Q: The target is the UPF0231 protein in the hemN 3' region of Mannheimia haemolytica: MEYQFTHSIHGVVAKCSMDHEAFARWLNAEITENPSQLAPIFAEIEKCRAAFPNHYECVFEGREYSLYFDYDEVMAKANNLDAAFDDEEMEEGFQFYNEESIAFCGLDDFEKFLKAYQHFVQTYH

The starting nanobody, numbered sequentially, is: EVQLLESGGGLVQPGGSLRLSCAASGFVFSLYAMSWVRQAPGKGPEWVSGINSDGSSTYYARSVEGRFTISRDNSKNTLYLQMNSLRAEDTAVYYCAKNFGIPSNRRRFFISHRGQGTLVTVSS

Folding the sequences together gives this model.
């Protein structure tokens, strides 16, 4: 996962490489105006790491994007996809969502992404 | 890095059988549910089958139920699809897929990774 942070008039804007754009959209929508929300996310990363290889899952529901932990993997997903997940659609539900709506990465890569964001905010304030 | 490598595709006559294999690496295979997905020429992808992490529960699309059998060998990090009574409409590229989330019901069945695929052609 590759990423870049920039300043804009409206604050910090994140961009991620293709296949990971949903993480940038999640960060921009849910975190940049409420950065105190990172502390509980970092706490869950540590709990997830300590539990592995045992099953661990957690959900951070946002207004537009939600964050899901399962074992040592993280998913960012647009909330509007949930309207498409009735039982009939789940039989045909495949990974044909664009990278702006859903993305996956490993727990360590996700932590690096968040730490890079914090560093950028602290350094270029 | 997750790697999924399918094999066992080929040309087969209607009514024939094939067994697909998928070698998995880059993750702890025994923790994750797995799926087979296929894509026929000119069509969108179609979920075919799924199996939970320990192999105790299996799931099938209605179009393949009774003909296909999914299985796994966690000691070999390998996923299998036994395809029997093959039909022309089963012609597709078959992909091995790693799931995210709870694997046992169709309501939360997300595919986080898939391989390059293996071609199955069912033709006279």
């Amino acid at each position: 996962m590759e990423y870049q942070f920039t300043h804009s008039i409206h604050g910090v804007v994140a961009k991620c490489s293709m296949d990971h754009e949903a993480f940038a959209r999640w960060l921009n929508a849910e975190i940049t105006e409420n950065p105190s929300q990172l502390a509980p996310i970092f706490a869950e990363i540590e709990k997830c790491r300590a539990a592995f290889p045992n099953h661990y899952e957690c959900v951070f529901e946002g207004r537009e994007y939600s964050l899901y932990f399962d074992y040592d993997e993280v998913m960012a997903k647009a909330n509007n996809l949930d309207a498409a997940f009735d039982d009939e659609e789940m039989e045909e539900g495949f990974q044909f969502y664009n990278e702006e709506s859903i993305a996956f990465c490993g727990l360590d890569d996700f932590e690096k992404f968040l730490k890079a964001y914090q560093h950028f905010v602290q350094t270029y304030h | 890095e997750v790697q999924l490598l399918e094999s066992g595709g080929g040309l087969v006559q209607p009514g024939g059988s094939l067994r697909l294999s998928c070698a998995a690496s880059g993750f702890v295979f025994s923790l994750y549910a797995m799926s087979w997905v296929r894509q026929a020429p000119g069509k969108g992808p179609e979920w075919v089958s799924g199996i939970n992490s320990d192999g105790s529960s299996t799931y099938y699309a209605r179009s393949v139920e009774g003909r296909f059998t999914i299985s796994r060998d966690n000691s070999k990090n390998t996923l299998y699809l036994q395809m029997n009574s093959l039909r022309a409409e089963d012609t597709a590229v078959y992909y091995c897929a790693k799931n995210f989330g709870i694997p046992s019901n169709r309501r939360r069945f997300f595919i986080s990774h898939r391989g390059q695929g293996t071609l199955v052609t069912v033709s006279s």

A: All structures here are computed, and every statement about binding is a prediction drawn from them, not a measurement.

Q: In the binder's CDR3, F110 rests against target M75, K77, I102 and F104. What does F110->Y do?

A: It is predicted to strengthen binding and becomes the running best. Tyrosine keeps those contacts and adds a hydrogen bond to target D82, so its hydroxyl probably supplies the gain.

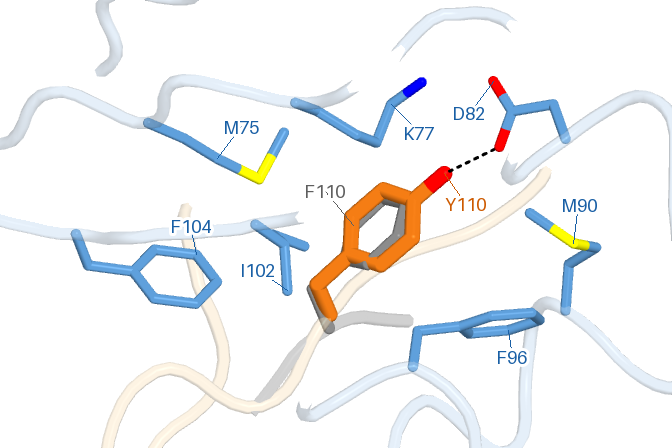
F110->Y near target M75, K77, D82 and F104, with the old side chain gray, the new orange and target residues blue. Here and below, any dashes link polar atoms that lie close in one sampled model; the discussion ignores those that don't recur across predictions.

Q: Binder G101 makes a backbone hydrogen bond to target D70. What about G101->K?

A: Predicted binding is about the same, so glycine stays. Lysine only grazes D70, and framework contacts with target F94 disappear. The opposite charges form no salt bridge.

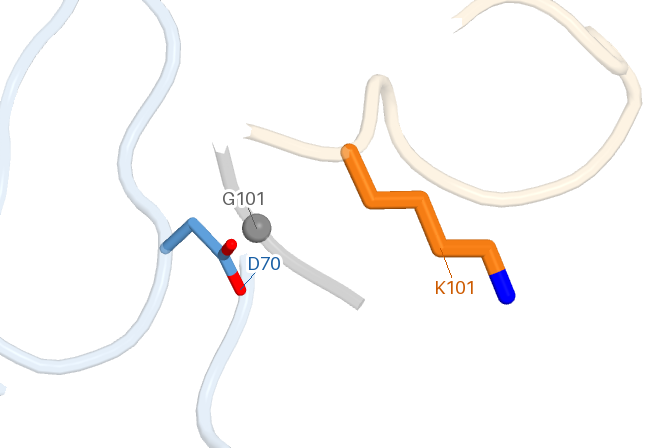
G101->K beside target D70.

Q: What of F100->S, R107->K and Y110->M together? F100 lies against target Y68, D70, E73, V74, M75 and F104, R107 brushes target E91, and Y110 sits as described.

A: This variant is predicted to bind far more weakly and has no reliable pose. Losing two well-packed rings is the likely cause, though the replacements aren't separated.

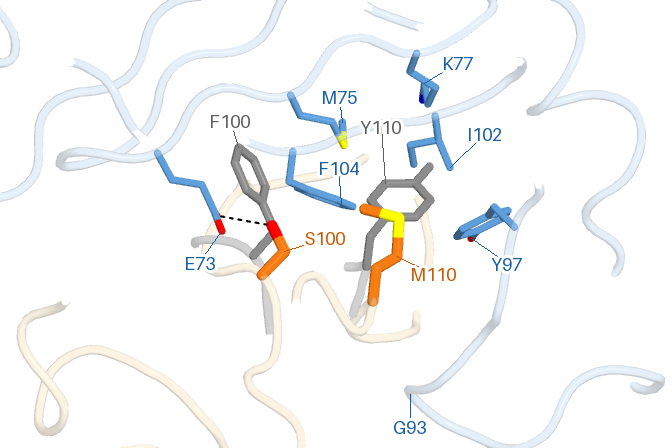
Y110->M and F100->S with target E73, M75, K77 and F104.

Q: How about Y32->K with I102->Y? In CDR1, Y32 touches target Y71 and E73 and hydrogen-bonds to D72; binder I102 skims target H55 and D70.

A: The pair is predicted to be helpful and is carried forward. K32 forms salt bridges with target D72 and E73, while Y102 meets target Y68. Charge pairing, aromatic packing or both could be responsible.

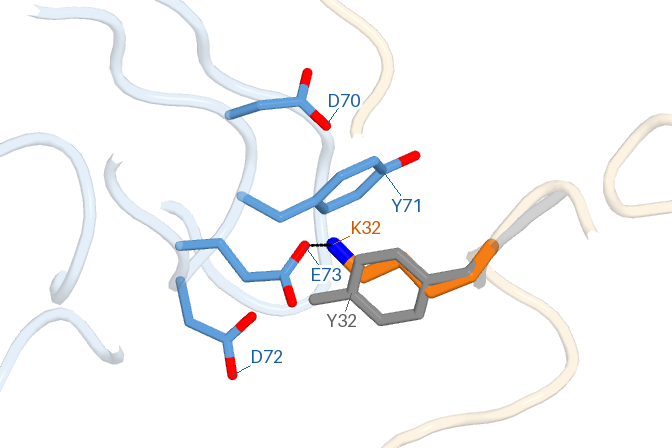
Y32->K beside target D70, Y71, D72 and E73.

Q: Suppose K32->R and Y102->P alter those contacts, while F109->W replaces a CDR3 residue that grazes target E91?

A: Predicted binding hardly moves, and the running best stands. R32 keeps both salt bridges and adds packing, P102 gives up target Y68, and W109 brushes target M90. Gains and losses may cancel.

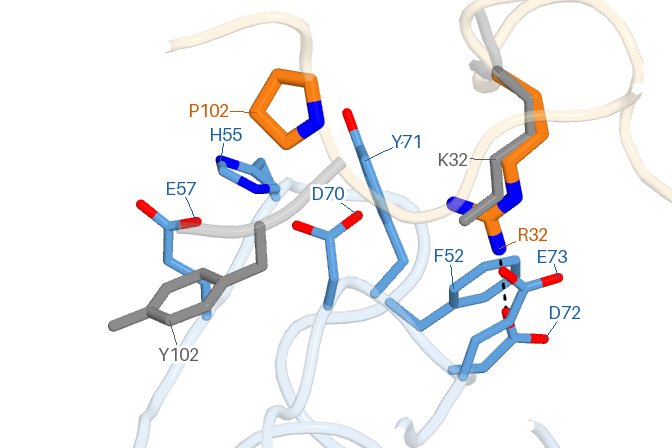
K32->R and Y102->P with target D70, Y71, D72 and E73.

Q: And F109->Y alone, at that light contact with target E91?

A: It is predicted to be harmless, but isn't kept. Y109 settles against target G93, and binder R108 pairs with target D87, without evident benefit.

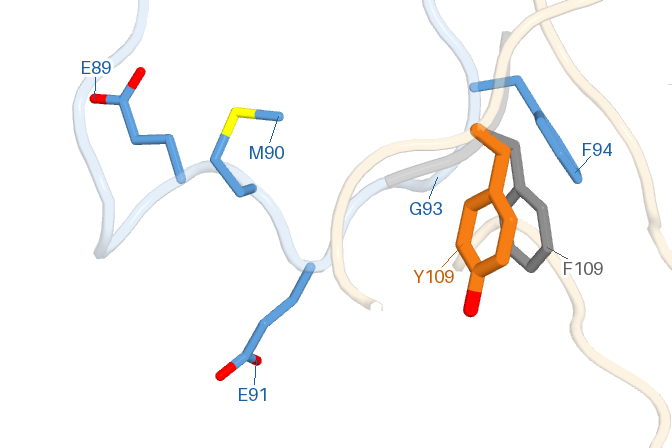
F109->Y near target E91, G93 and F94.

Q: In CDR1, L31 contacts target F52, P53 and Y71; in CDR3, I111 contacts target F94. What do L31->F and I111->R do?

A: Binding is predicted to weaken greatly, with no dependable pose. A charge beside hydrophobic F94 may be costly, but the larger ring at 31 could contribute.

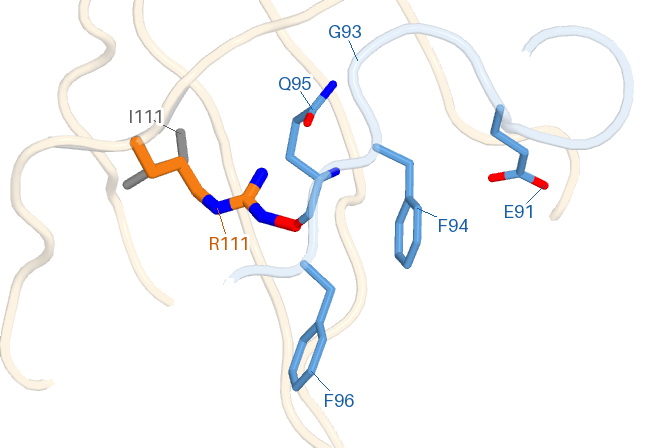
I111->R near target F94 and F96.

Q: What about F109->W by itself, where phenylalanine skims target E91?

A: The prediction is essentially unchanged, as is the running best. Tryptophan only brushes target E92, G93 and F94, apparently finding little use for its extra surface.

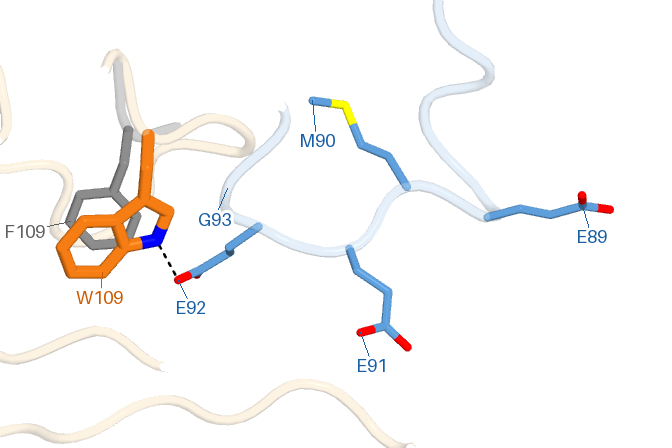
F109->W near target E91, E92 and G93.

Q: How does L31->S fare against the target's F52, P53 and Y71 patch?

A: It is predicted to be harmful. Serine retains only Y71, probably being too small and polar to cover this hydrophobic surface.

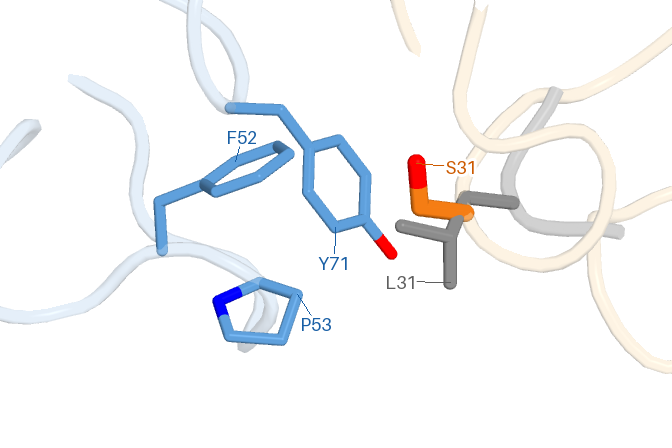
L31->S with target F52, P53 and Y71.

Q: And L31->F alone, on the same patch?

A: The variant is predicted to bind more weakly, so leucine stays. Phenylalanine reaches target P53 and Y71 but misses F52, and new contacts elsewhere don't compensate. Shape seems to matter alongside hydrophobicity.

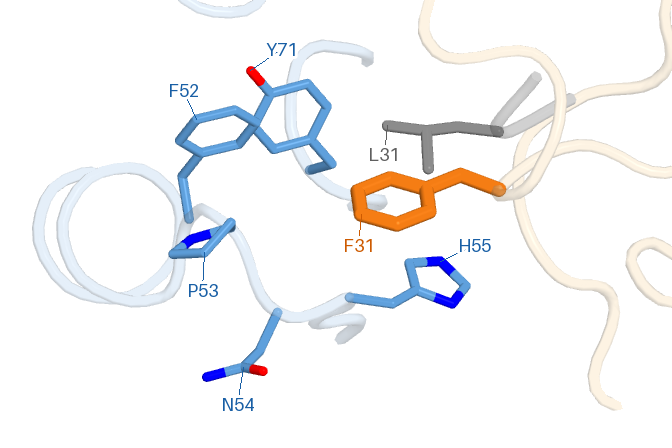
L31->F with target F52, P53 and Y71.

Q: What follows from S53->G, G101->F and Y102->V? S53 in CDR2 has no stable contact, G101 now just grazes target D70, and Y102 leans on target Y68.

A: Together they are predicted to be neutral, and none is kept. The pose shifts, with F101 and V102 making only glancing contacts. Binder F100 loses target V74 and Y110 loses its hydrogen bond, so the contacts don't explain the tie.

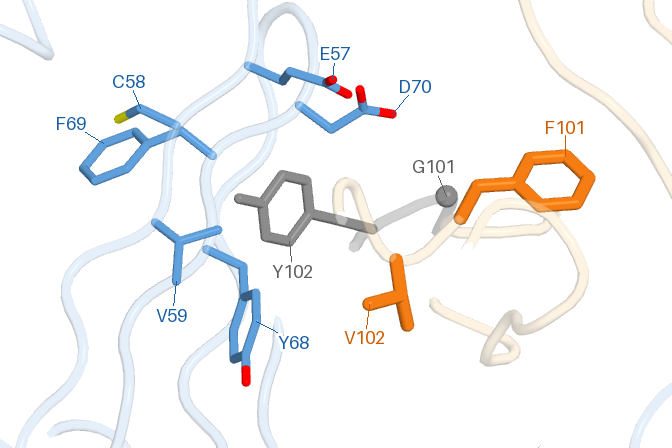
Y102->V and G101->F near target Y68 and D70.

Q: What does F100->E do where the ring spans target Y68, V74, M75, F104 and their neighbors?

A: It is predicted to weaken binding sharply, leaving no trustworthy pose. Glutamate probably sacrifices hydrophobic packing while bringing negative charge close to target D70 and E73.

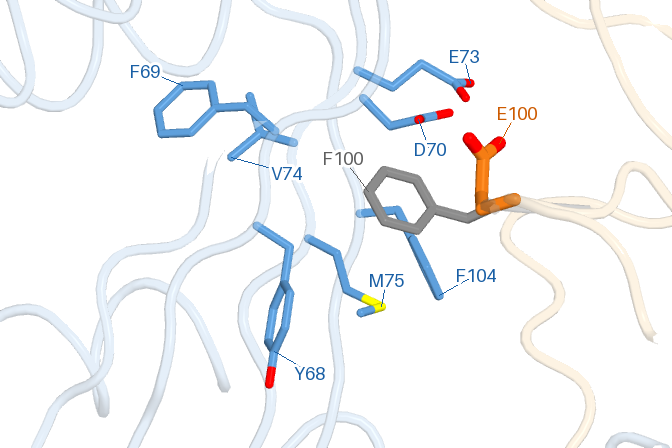
F100->E laid onto the earlier pose, among target Y68, D70, E73, M75 and F104.

Q: Y59 in CDR2 has no lasting contact, and G101 skims target D70. What about Y59->F with G101->F?

A: The combination is predicted to be harmful. F59 still lacks a partner and F101 still only skims D70, so the contacts offer no explanation.

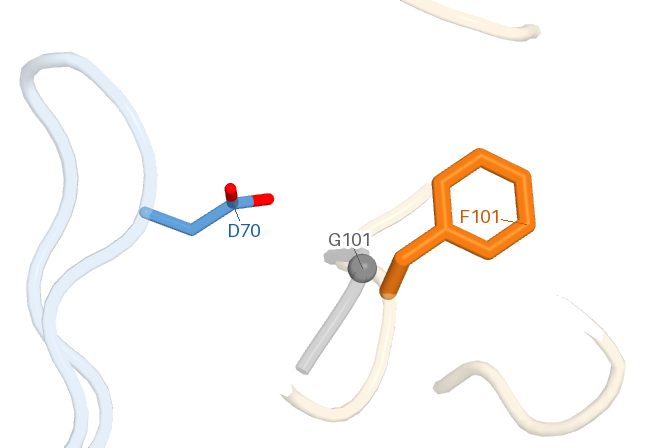
G101->F beside target D70.

Q: Consider N99->L, P103->S and F109->Y, all in CDR3. N99 brushes target E73, P103 has no steady partner, and F109 grazes target E91.

A: This design is predicted to bind more tightly and becomes the running best. In a shifted pose, L99 and Y109 press against target F85, Y109 also hydrogen-bonds to it backbone to backbone, and S103 hydrogen-bonds to target E57. Binder R106 and R107 gain salt bridges to target D86 and E57 respectively, though Y110 loses its bond to target D82. Since F109->Y alone is neutral, the gain probably needs one or both other replacements.

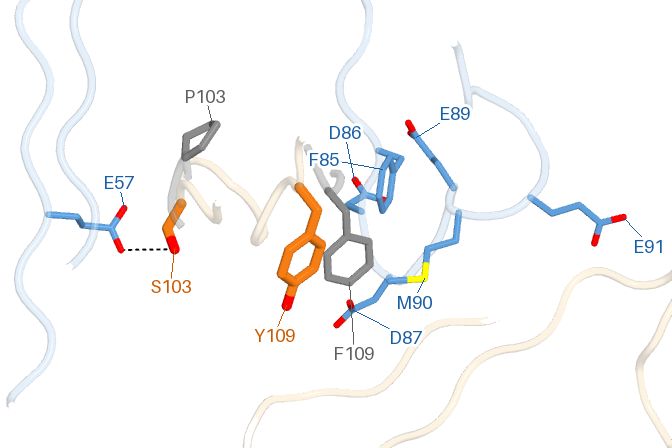
F109->Y and P103->S with target E57, F85 and D86.

Q: In this pose, binder G101 again has its backbone bond to target D70. What does G101->F alone do?

A: Much weaker binding is predicted. That bond survives, but binder L31 loses target P53, K32 trades target D72 for D70, and S103 loses its backbone bond to target E57. Given the earlier ties, glycine's small size or flexibility may matter most in this loop arrangement.

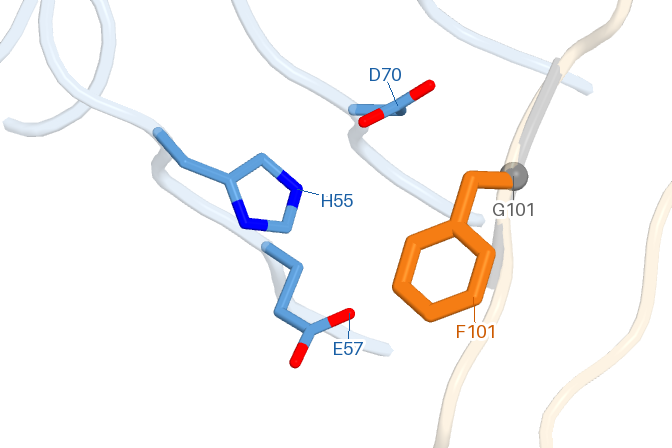
G101->F near target H55, E57 and D70.

Q: And G101->H, at the same bond to target D70?

A: It is predicted to weaken binding, so glycine remains. Histidine merely grazes D70, binder F100 loses target F69 and V74, and R106 loses its salt bridge to target D86. Again, bulk seems to disturb this arrangement.

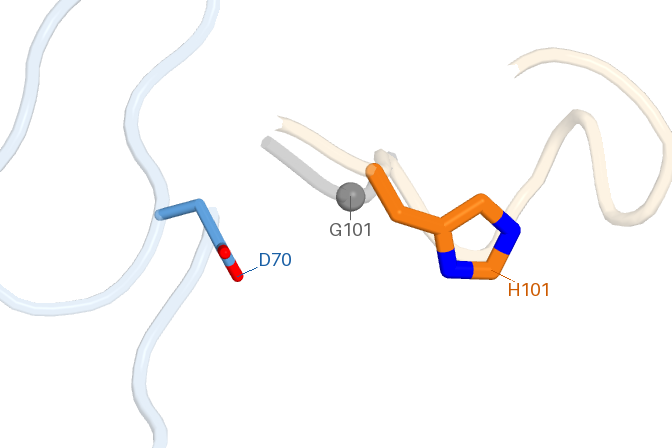
G101->H beside target D70.

Q: Binder S103 holds target E57, and Y109 holds target F85. How does a trial of S103->N with Y109->V go?

A: The pair is predicted to be harmful. N103 finds no stable partner, and V109 only brushes target F94. Losing both attachments plausibly loosens the loop, though their shares are unknown.

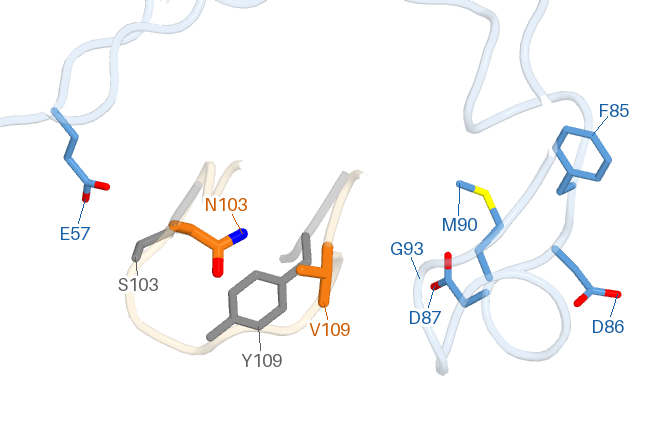
Y109->V and S103->N with target E57 and F85.

Q: What about Y102->F with R106->Y? Y102 lies against target V59 and Y68, and R106 forms salt bridges with target D86 and E89.

A: The result is predicted to bind far more weakly. The pose moves: F102 meets target H55, Y106 scarcely reaches target D87, and binder L99 leaves target F85. Lost charge pairing is a plausible cause, but the missing hydroxyl may also matter.

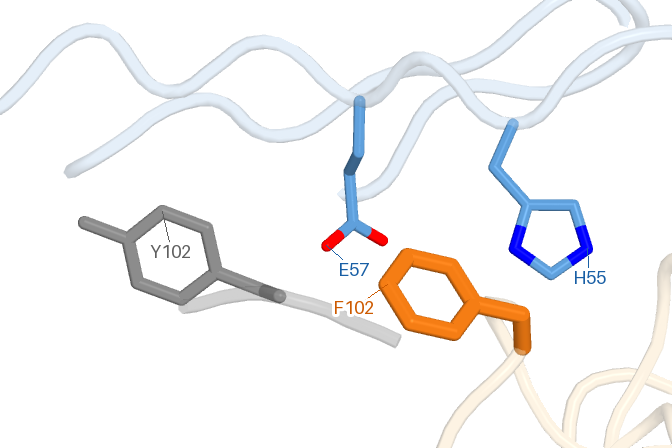
Y102->F near target H55 and E57, with the old binder laid onto the new pose.

Q: Which design ranks highest overall?

A: The one carrying Y32->K, N99->L, I102->Y, P103->S, F109->Y and F110->Y. It has a confidently modeled interface and is predicted to bind far more tightly than the start: EVQLLESGGGLVQPGGSLRLSCAASGFVFSLKAMSWVRQAPGKGPEWVSGINSDGSSTYYARSVEGRFTISRDNSKNTLYLQMNSLRAEDTAVYYCAKLFGYSSNRRRYYISHRGQGTLVTVSS

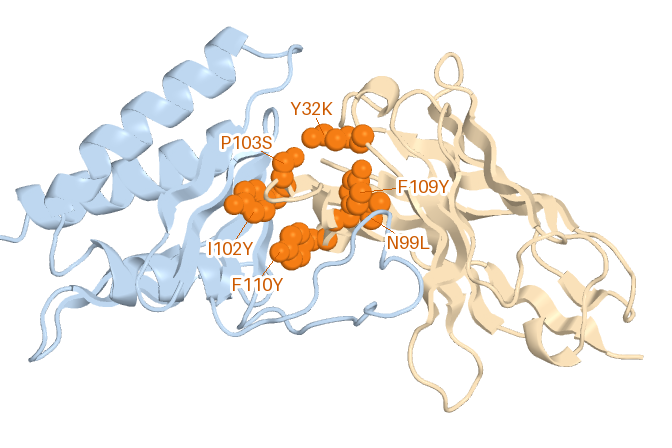
The whole complex, with the target pale blue, the binder pale orange and side chains that differ from the start as orange spheres.

Q: What does this target want from a binder?

A: The predictions favor aromatic rings at binder 100 and 110 over the target's strand surface around M75 and F104, and leucine at 31 against target F52, P53 and Y71. Binder I111 and hydrophobic framework residues cover target F94 and F96.

Around that core, they favor positive side chains at binder 32, 98, 106 and 107 facing the target's acidic residues. Binder Y102 on target Y68, S103 on target E57, and L99 and Y109 on target F85 also appear suitable, though their support comes from combined replacements.

They disfavor small polar or acidic residues at binder 100, serine or phenylalanine at 31, bulk at 101 in the final loop arrangement and, less certainly, a charge at 111 or its removal at 106.